The target was the DUF1311 domain-containing protein from Psychrobacillus.

Target sequence: MKKLLILMLPFIWLAGCDSSTEKDLAVDVPVPEEQASEHDGTKEAYLNKLDEIESSLKEFDKVYESGTQADMNEAKSETFERWDDALNEVYDVLKDQLSESDFEDLKKEQEDWIVQRDQIAEEKSQEAEGGTLEPFLYASALADLTKERSYELVNKYMK

Starting minibinder sequence: NEEERLEEIMRILREIMLSFIREHVALERLLAAVSGSNPEEARRIERMIEMIDRMFRRVFFLKRKVDRKIAKARKKRRKRR

The predicted pose of the binder on its target:
């Protein structure tokens, strides 16, 4: 079992359009058509995995309610890491599921998406204009965009 | 429908958060302008920044609750099929 050697670029992210979520949340992946009781192969399993990640983030509620800015920044960074790990896992599954040509199309789409994610996150962080909220807004945008993309890939491409 | 209503609430909450971010930035600039020459005014501005930060955190916490309601509604719609 060989890990796909993706030279994942550091997530260095660029500034600032509108509020963080129009593109990513407006894309809100069409709700998948789930069968009630059956394992429908990979798609159902991965939708459940993504839902579990979302539920796990409740552990940070106390941090956001009463923590320091540094604690909140760390919680968002961890949140992003969980979604980034999930996105990479979904991508690896799709490499095995899709035809070679369909995966090449997805690969190009994903490369473009990473650049766009970087730009949007930087743009959102620039709303803080270099102030103390900048790292928090940056990490928050990365986490939100990566979550949305994870659901989008599962809904659009998994069987 | 309920999901559409929750999404509209999210849009409004983001606008409120942006307003607090802008106030925070403006107060930081004002603080920098007075801190070397008027220490009493600087302390007053610092207290205003603390108040804005508390309000931002309260709205951010509300946004998280709405995010979870949206996630729950989407999951419920998937399970109903």
């Amino acid at each position: 079992m060989k890990k796909l050697l993706i030279l994942m670029l550091p997530f260095i992210w660029l500034a600032g359009c509108d509020s963080s979520t129009e593109k990513d949340l407006a894309v809100d992946v069409p709700v998948p058509e789930e069968q009630a009781s059956e394992h429908d192969g990979t798609k159902e399993a991965y939708l459940n995995k993504l839902d579990e990640i979302e539920s796990s983030l409740k552990e940070f509620d106390k941090v956001y309610e009463s923590g320091t800015q540094a604690d909140m920044n760390e919680a968002k960074s961890e949140t992003f890491e969980r979604w980034d790990d999930a996105l990479n896992e979904v991508y690896d599954v799709l490499k095995d599921q899709l035809s070679e040509s369909d995966f090449e199309d997805l690969k190009k789409e994903q490369e473009d998406w990473i650049v766009q994610r970087d730009q949007i996150a930087e743009e959102k962080s620039q709303e803080a204009e270099g102030g103390t909220l900048e790292p928090f807004l940056y990490a928050s945008a990365l986490a939100d965009l990566t979550k949305e993309r994870s659901y989008e890939l599962v809904n659009k491409y998994m069987k | 429908n309920e999901e559409e209503r929750l999404e509209e609430i999210m849009r409004i909450l983001r606008e409120i958060m942006l307003s607090f971010i802008r106030e925070h930035v403006a107060l930081e600039r004002l603080l920098a302008a007075v801190s070397g020459s008027n220490p009493e005014e600087a302390r007053r501005i610092e207290r205003m920044i603390e108040m804005i930060d508390r309000m931002f955190r309260r709205v951010f916490f509300l946004k998280r609750k709405v995010d979870r309601k949206i996630a729950k509604a989407r999951k419920k719609r998937r399970k109903r099929r």

Every structure and outcome described here was a computed prediction, not a laboratory measurement.

When Leu18→Phe and Arg29→Lys were modeled together in the binder's first helix, the stability of the complex was essentially unaffected. One substitution enlarged a hydrophobic side chain, and the other preserved a positive charge. Neither this variant nor the starting design could be placed reliably on the target, so contacts offered no explanation. The starting design remained the incumbent.

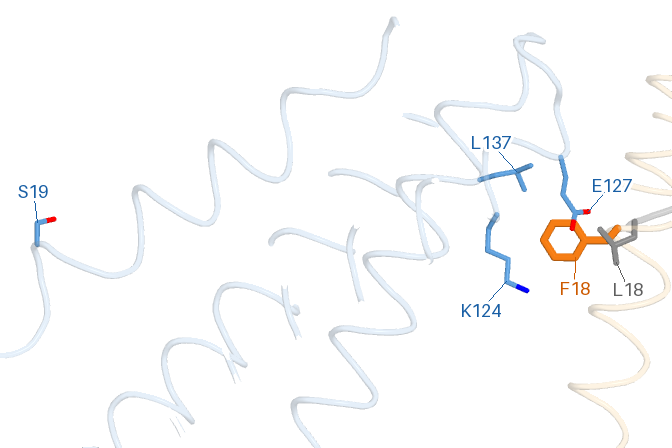
Leu18→Phe, with the old side chain in gray, the new one in orange, and target Ser19, Lys124, Glu127 and Leu137 in blue. Throughout, dashed lines are the polar contacts of just the one model drawn; only those that persist from model to model count as bonds in the text.

As a result of Lys79→Glu, near the end of the binder's second helix, predicted affinity was neither gained nor lost. Reversing one charge in this strongly basic tail left the binding mode unresolved, and the substitution was not kept.

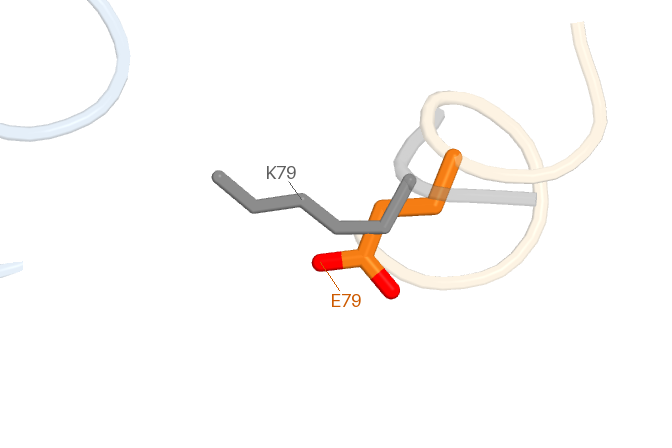
Lys79→Glu, with the old binder laid onto the new pose and no target residue close enough to draw.

Against the incumbent, Leu18→Arg in the first helix likely tied on predicted binding. Whereas the leucine had no dependable placement, the arginine packed against target Glu127 and formed a salt bridge with it. It also lay near target Lys124, whose like charge may have offset that attraction. The incumbent stood.

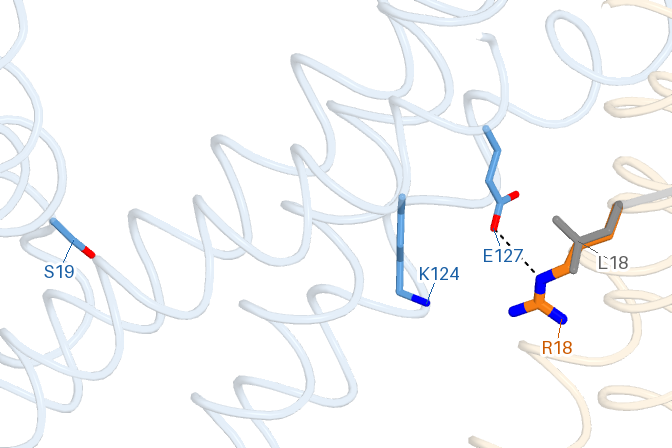
Leu18→Arg, shown with target Ser19, Lys124 and Glu127.

The sequence containing Arg78→Leu was predicted to bind more loosely and was discarded. The substitution removed a positive charge from the second helix, which might have weakened attraction to an acidic target, although neither design had a trustworthy pose to support that inference.

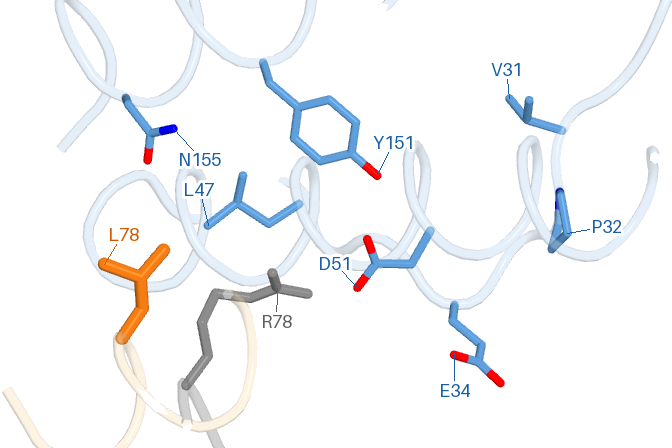
Arg78→Leu, with target residues including Leu47, Asp51 and Tyr151.

For the Arg14→Val variant, the computed verdict was an equivalent binder. The valine, in the first helix, made no persistent contact with the target, and the original arginine's placement was uncertain. The position plausibly contributed little to binding, and arginine was retained.

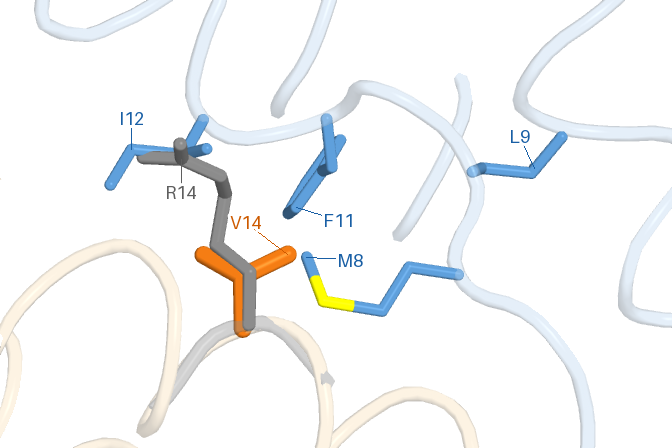
Arg14→Val, with the old binder laid onto the new pose, beside target Met8, Leu9, Phe11 and Ile12.

Introducing Phe60→Trp into the second helix gave looser predicted binding. The larger indole ring may have been harder to accommodate, but with neither design docked convincingly, no particular contact could be blamed. The starting design was still the incumbent.

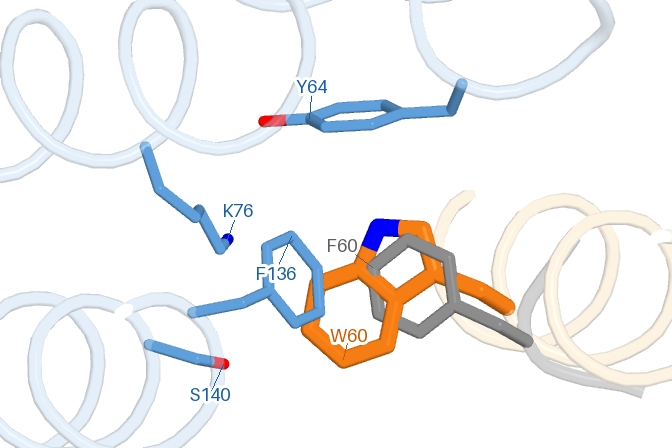
Phe60→Trp, shown with target Tyr64, Lys76, Phe136 and Ser140.

When Phe61→Val was modeled at the next position, the complex was stabilized. The previously unsettled binder took up a defined pose, with the valine resting against target Tyr64 and Glu65. A compact, branched hydrophobic group apparently suited this patch of target helix better than a projecting aromatic ring. This variant became the incumbent.

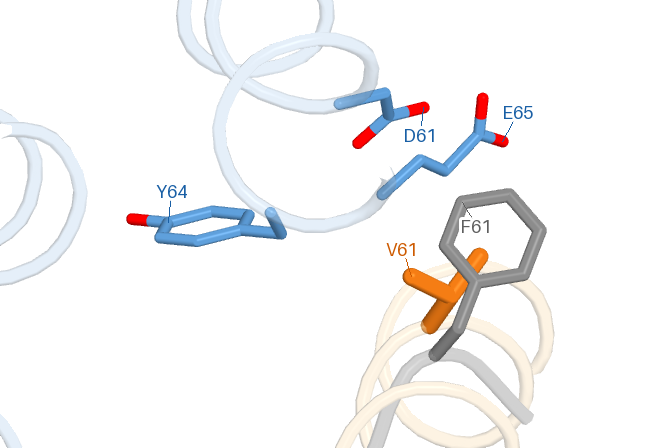
Phe61→Val, shown with target Asp61, Tyr64 and Glu65.

As a result of Arg64→Ala, one helical turn further along, a large amount of predicted affinity was gained. The arginine had formed a salt bridge with target Glu54 and lain against target Tyr64, whereas the alanine only grazed target Asp61. Elsewhere, binder Arg68 gained packing against target Glu54 and binder Arg78 a salt bridge with target Glu44, while binder Val61 lost contact with target Glu65. Removing a long side chain may have let the second helix seat more favorably, outweighing the lost interactions. The substitution joined Phe61→Val in the incumbent.

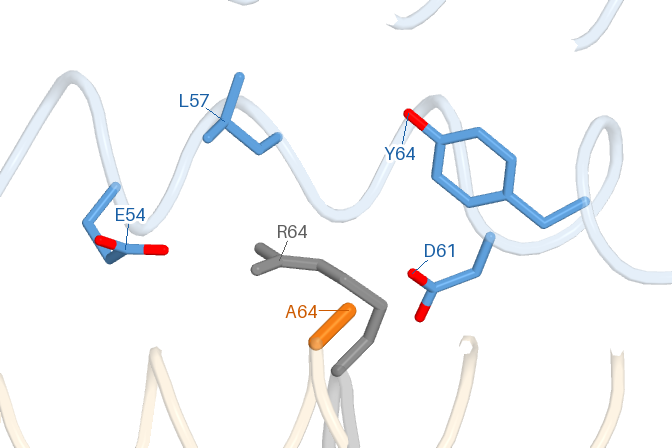
Arg64→Ala, shown with target Glu54, Leu57, Asp61 and Tyr64.

Against this incumbent, Arg68→Ile combined with Arg78→Met likely lost on predicted binding, and by a wide margin. Binder Arg68 had stretched across target Glu54, Ser55 and Lys58 and paired with target Asp61. Binder Arg78 had formed salt bridges with target Glu44 and Asp51 while touching target Leu47. Neither hydrophobic replacement could supply those ion pairs, and no reliable pose survived. The variant was rejected, with each substitution's share of the damage unknown.

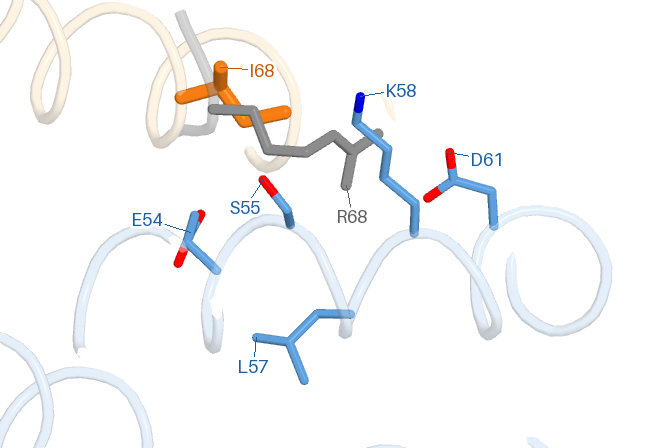
Arg68→Ile, shown with target Glu54, Ser55, Leu57, Lys58 and Asp61.

The sequence containing Arg68→Asn alone was predicted to bind far more loosely and was also rejected. The pose again became uncertain, even with binder Arg78 intact. Asparagine, polar but short and neutral, presumably could reproduce neither the arginine's packing along the target helix nor its attraction to target Asp61.

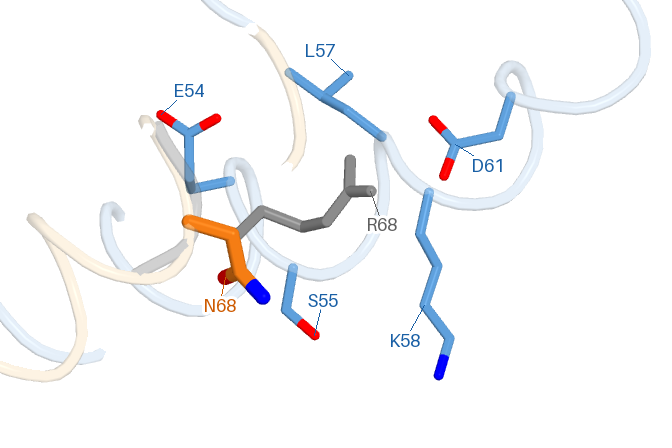
Arg68→Asn, with the variant laid onto the earlier pose, beside target residues including Glu54, Lys58 and Asp61.

The Val25→Asn variant was computed to be an equivalent binder and was not adopted. In the first helix, the valine had touched target Ala128 and Glu129, where a helix gave way to a loop. The asparagine kept the latter contact and hydrogen bonded to the backbone of target Glu127. Binder Val61 regained target Glu65, but binder His24 lost its packing against target Leu133, and binder Glu28 its hydrogen bond to target Thr132. These gains and losses seemed to cancel.

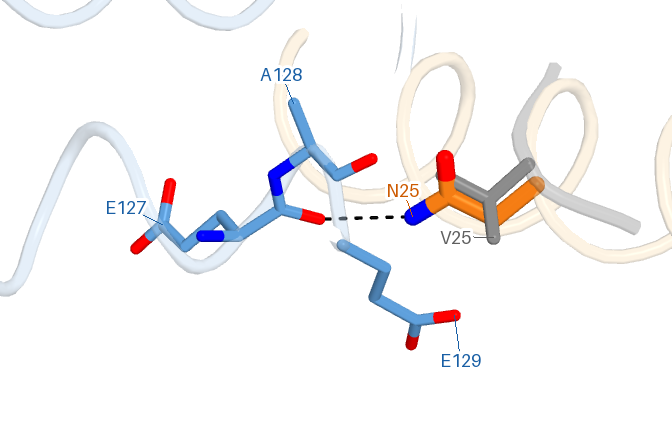
Val25→Asn, shown with target Glu127, Ala128 and Glu129.

Introducing Arg57→Met into the second helix produced looser modeled binding. The arginine had packed against target Tyr64 and Met72 and donated a hydrogen bond to the backbone of target Gly67, in a loop. Methionine contacted target Met72 and Phe136, and binder Val61 recovered target Glu65. The new packing probably did not repay the loss of the tyrosine contact and the backbone hydrogen bond, so arginine stayed.

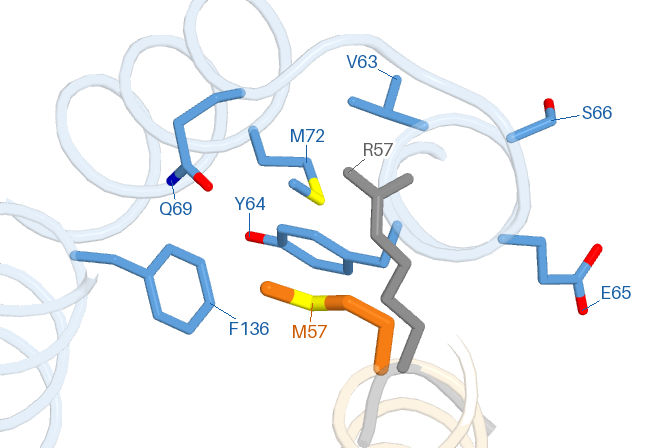
Arg57→Met, with target residues including Tyr64, Met72 and Phe136.

When Arg68→Tyr was modeled, the complex was strongly destabilized. The tyrosine still lay against target Glu54 and Lys58, even hydrogen bonding to the latter's backbone, but it lacked the contact with target Ser55 and the salt bridge to target Asp61. In the first helix, binder Ile21 gained target Ala128, while binder Val25 and Arg29 both lost target Glu129. Bulk and hydrogen bonding thus appeared to be poor replacements for a long, positively charged side chain. The incumbent was unchanged.

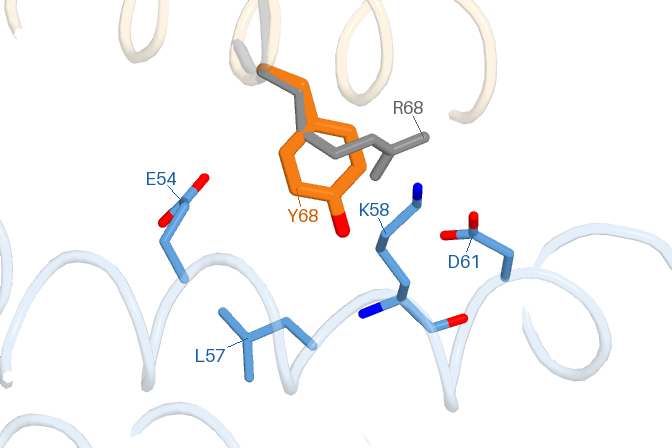
Arg68→Tyr, with the old binder laid onto the new pose, beside target Glu54, Leu57, Lys58 and Asp61.

As a result of Arg29→Lys and Phe60→Leu together, predicted affinity was gained. In the first helix, lysine preserved the salt bridge to target Glu129. In the second, phenylalanine had touched target Tyr64, Lys76 and Phe136, of which leucine kept only Phe136. Binder Arg22 gained a salt bridge with target Glu127, and binder Glu28 and Val61 gained packing against target Thr132 and Glu65, respectively. The smaller side chains may have let both helices settle, although neither substitution could be credited alone. Both entered the incumbent.

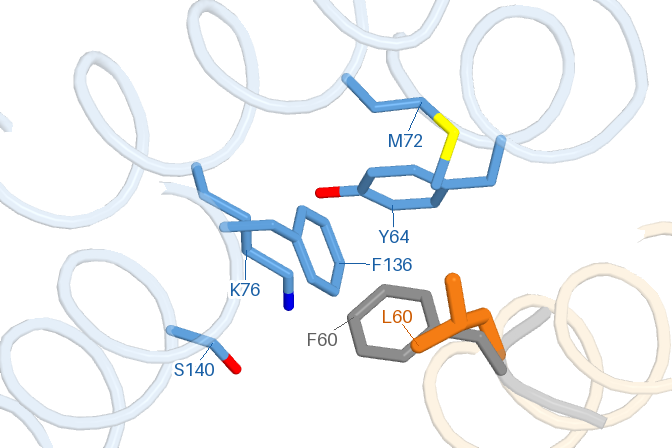
Phe60→Leu, shown with target Tyr64, Met72, Lys76, Phe136 and Ser140.

Against the updated incumbent, Ala64→Ser with Asp67→Trp likely lost heavily on predicted binding. In the second helix, the alanine had brushed target Asp61, and the aspartate had paired with target Lys147 despite the nearby like charge of target Glu54. The variant adopted a different pose, in which the serine had no lasting contact and the tryptophan lay against target Val115, Asp118, Gln119 and Glu122, hydrogen bonding to the last. Added bulk or the lost salt bridge may have displaced the binder, but the two substitutions were not separated. Neither was kept.

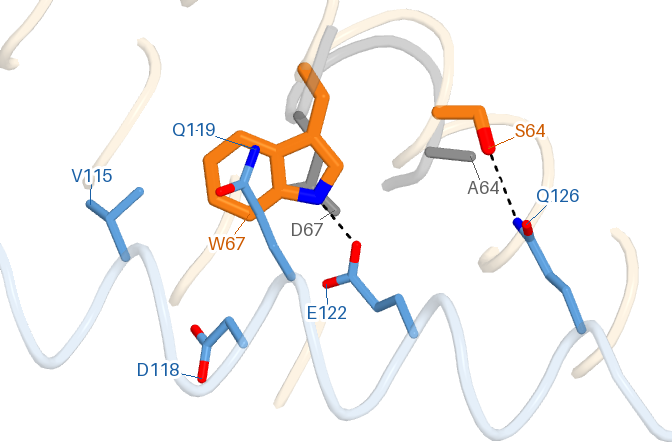
Asp67→Trp and Ala64→Ser, with the old binder laid onto the new pose, beside target Val115, Asp118, Gln119, Glu122 and Gln126.

The sequence containing Ala71→Thr was predicted to bind with much the same tightness. The threonine kept the alanine's contact with target Glu54 and also reached target Asp51. This second-helix site seemed to have room for a slightly larger, polar group without rewarding it, and alanine remained.

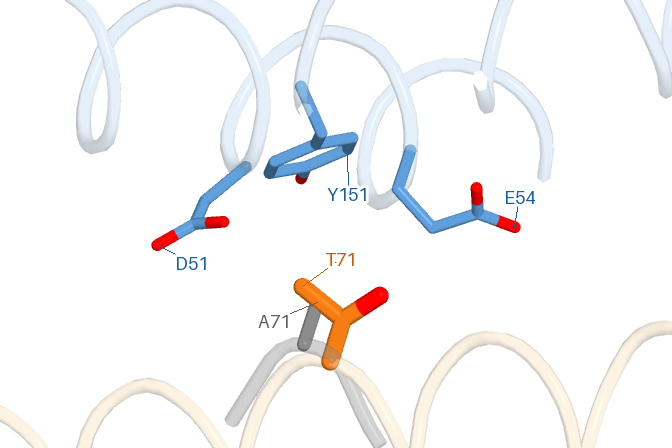
Ala71→Thr, shown with target Asp51, Glu54 and Tyr151.

For the Arg22→Met variant, the predicted verdict was an equivalent binder. The first-helix salt bridge to target Glu127 disappeared, and the methionine found no consistent partner. That ion pair was perhaps worth little, as is common for salt bridges exposed to water. The incumbent was retained.

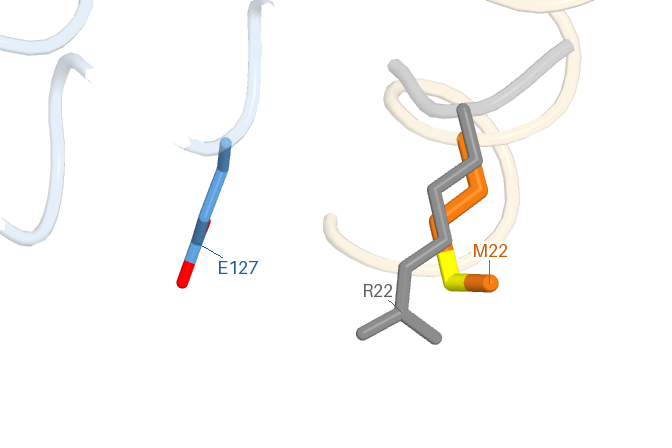
Arg22→Met, shown with target Glu127.

Introducing Val61→His left predicted binding about steady. The valine had rested against target Tyr64 and Glu65, whereas the histidine only skimmed target Gln126 in a different pose. The contacts did not explain the tie, nor did it show that histidine could fit the valine's site. The substitution was not carried forward.

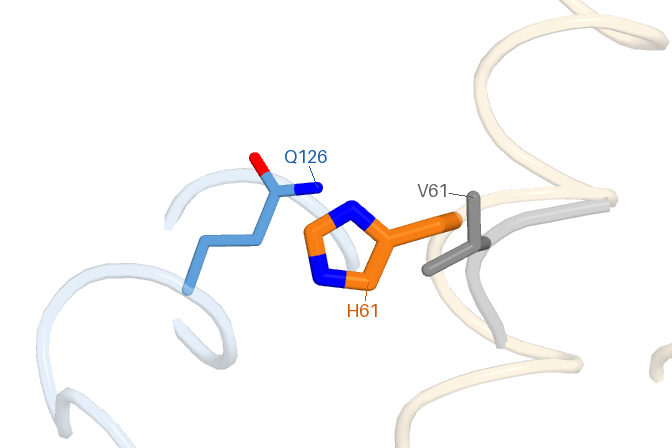
Val61→His, with the old binder laid onto the new pose, beside target Gln126.

Against the incumbent, Glu28→Lys with Arg68→Gln likely lost on predicted binding. The glutamate had packed against and hydrogen bonded to target Thr132, while the lysine made no stable contact. The glutamine touched target Glu54 and Lys58 and bonded to the former's backbone, but lacked the arginine's salt bridge to target Asp61. Binder His24 also lost its hydrogen bond to target Thr132, although binder Phe56 gained packing against target Leu133 and binder Arg74 a salt bridge with target Glu148. Losing the arginine was a plausible cause, given the earlier variants, but either substitution could have contributed. Both were dropped.

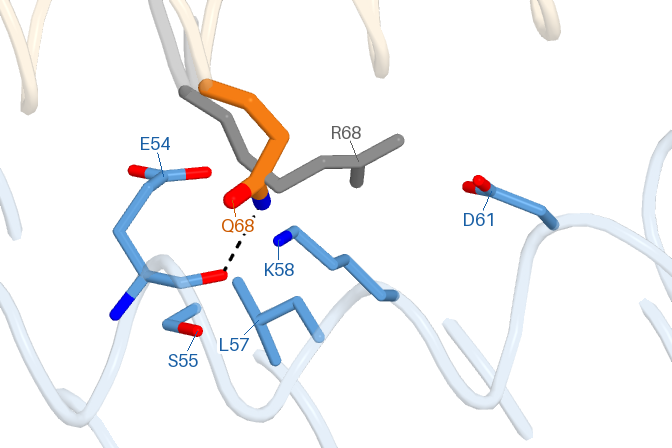
Arg68→Gln, shown with target Glu54, Ser55, Leu57, Lys58 and Asp61.

The best design overall therefore carried Arg29→Lys, Phe60→Leu, Phe61→Val and Arg64→Ala. Its interface was modeled with confidence, and it was predicted to bind far better than the starting design.

Final sequence: NEEERLEEIMRILREIMLSFIREHVALEKLLAAVSGSNPEEARRIERMIEMIDRMFRRVLVLKAKVDRKIAKARKKRRKRR

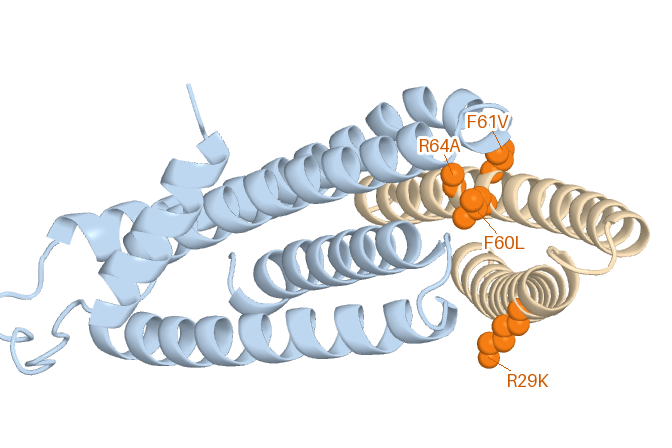
The final complex, with the target in pale blue, the binder in pale orange, and side chains differing from the start as orange spheres.

Taken together, the predictions favored a second helix with compact hydrophobic side chains at its center and long basic ones on either side. Binder Ala64 and Val61, facing target Asp61, Tyr64 and Glu65, each had individual support, while binder Leu60, against target Phe136, was favored only as part of a pair. Arginine was most clearly needed at binder position 68, where it paired with target Asp61 and every variant replacing it fared worse. It was also preferred to methionine at position 57, where it reached the backbone of a target loop. Binder Arg78, Asp67 and Lys63 matched the charges of target Asp51, Lys147 and Asp144, respectively, although none was tested alone in the settled pose.

On the first helix, the favored design placed hydrophobic Leu18, Ile21 and Val25 against the target stretch from Glu127 to Leu137, polar His24 and Glu28 beside target Thr132, and basic Lys29 opposite target Glu129. Binder positions 22 and 25, like position 71 on the other helix, tolerated the alternatives tried. For this target, the predictions favored keeping the arginines at binder positions 57 and 68 and avoiding phenylalanine at 61, arginine at 64 and, more tentatively, tryptophan at 60 or 67.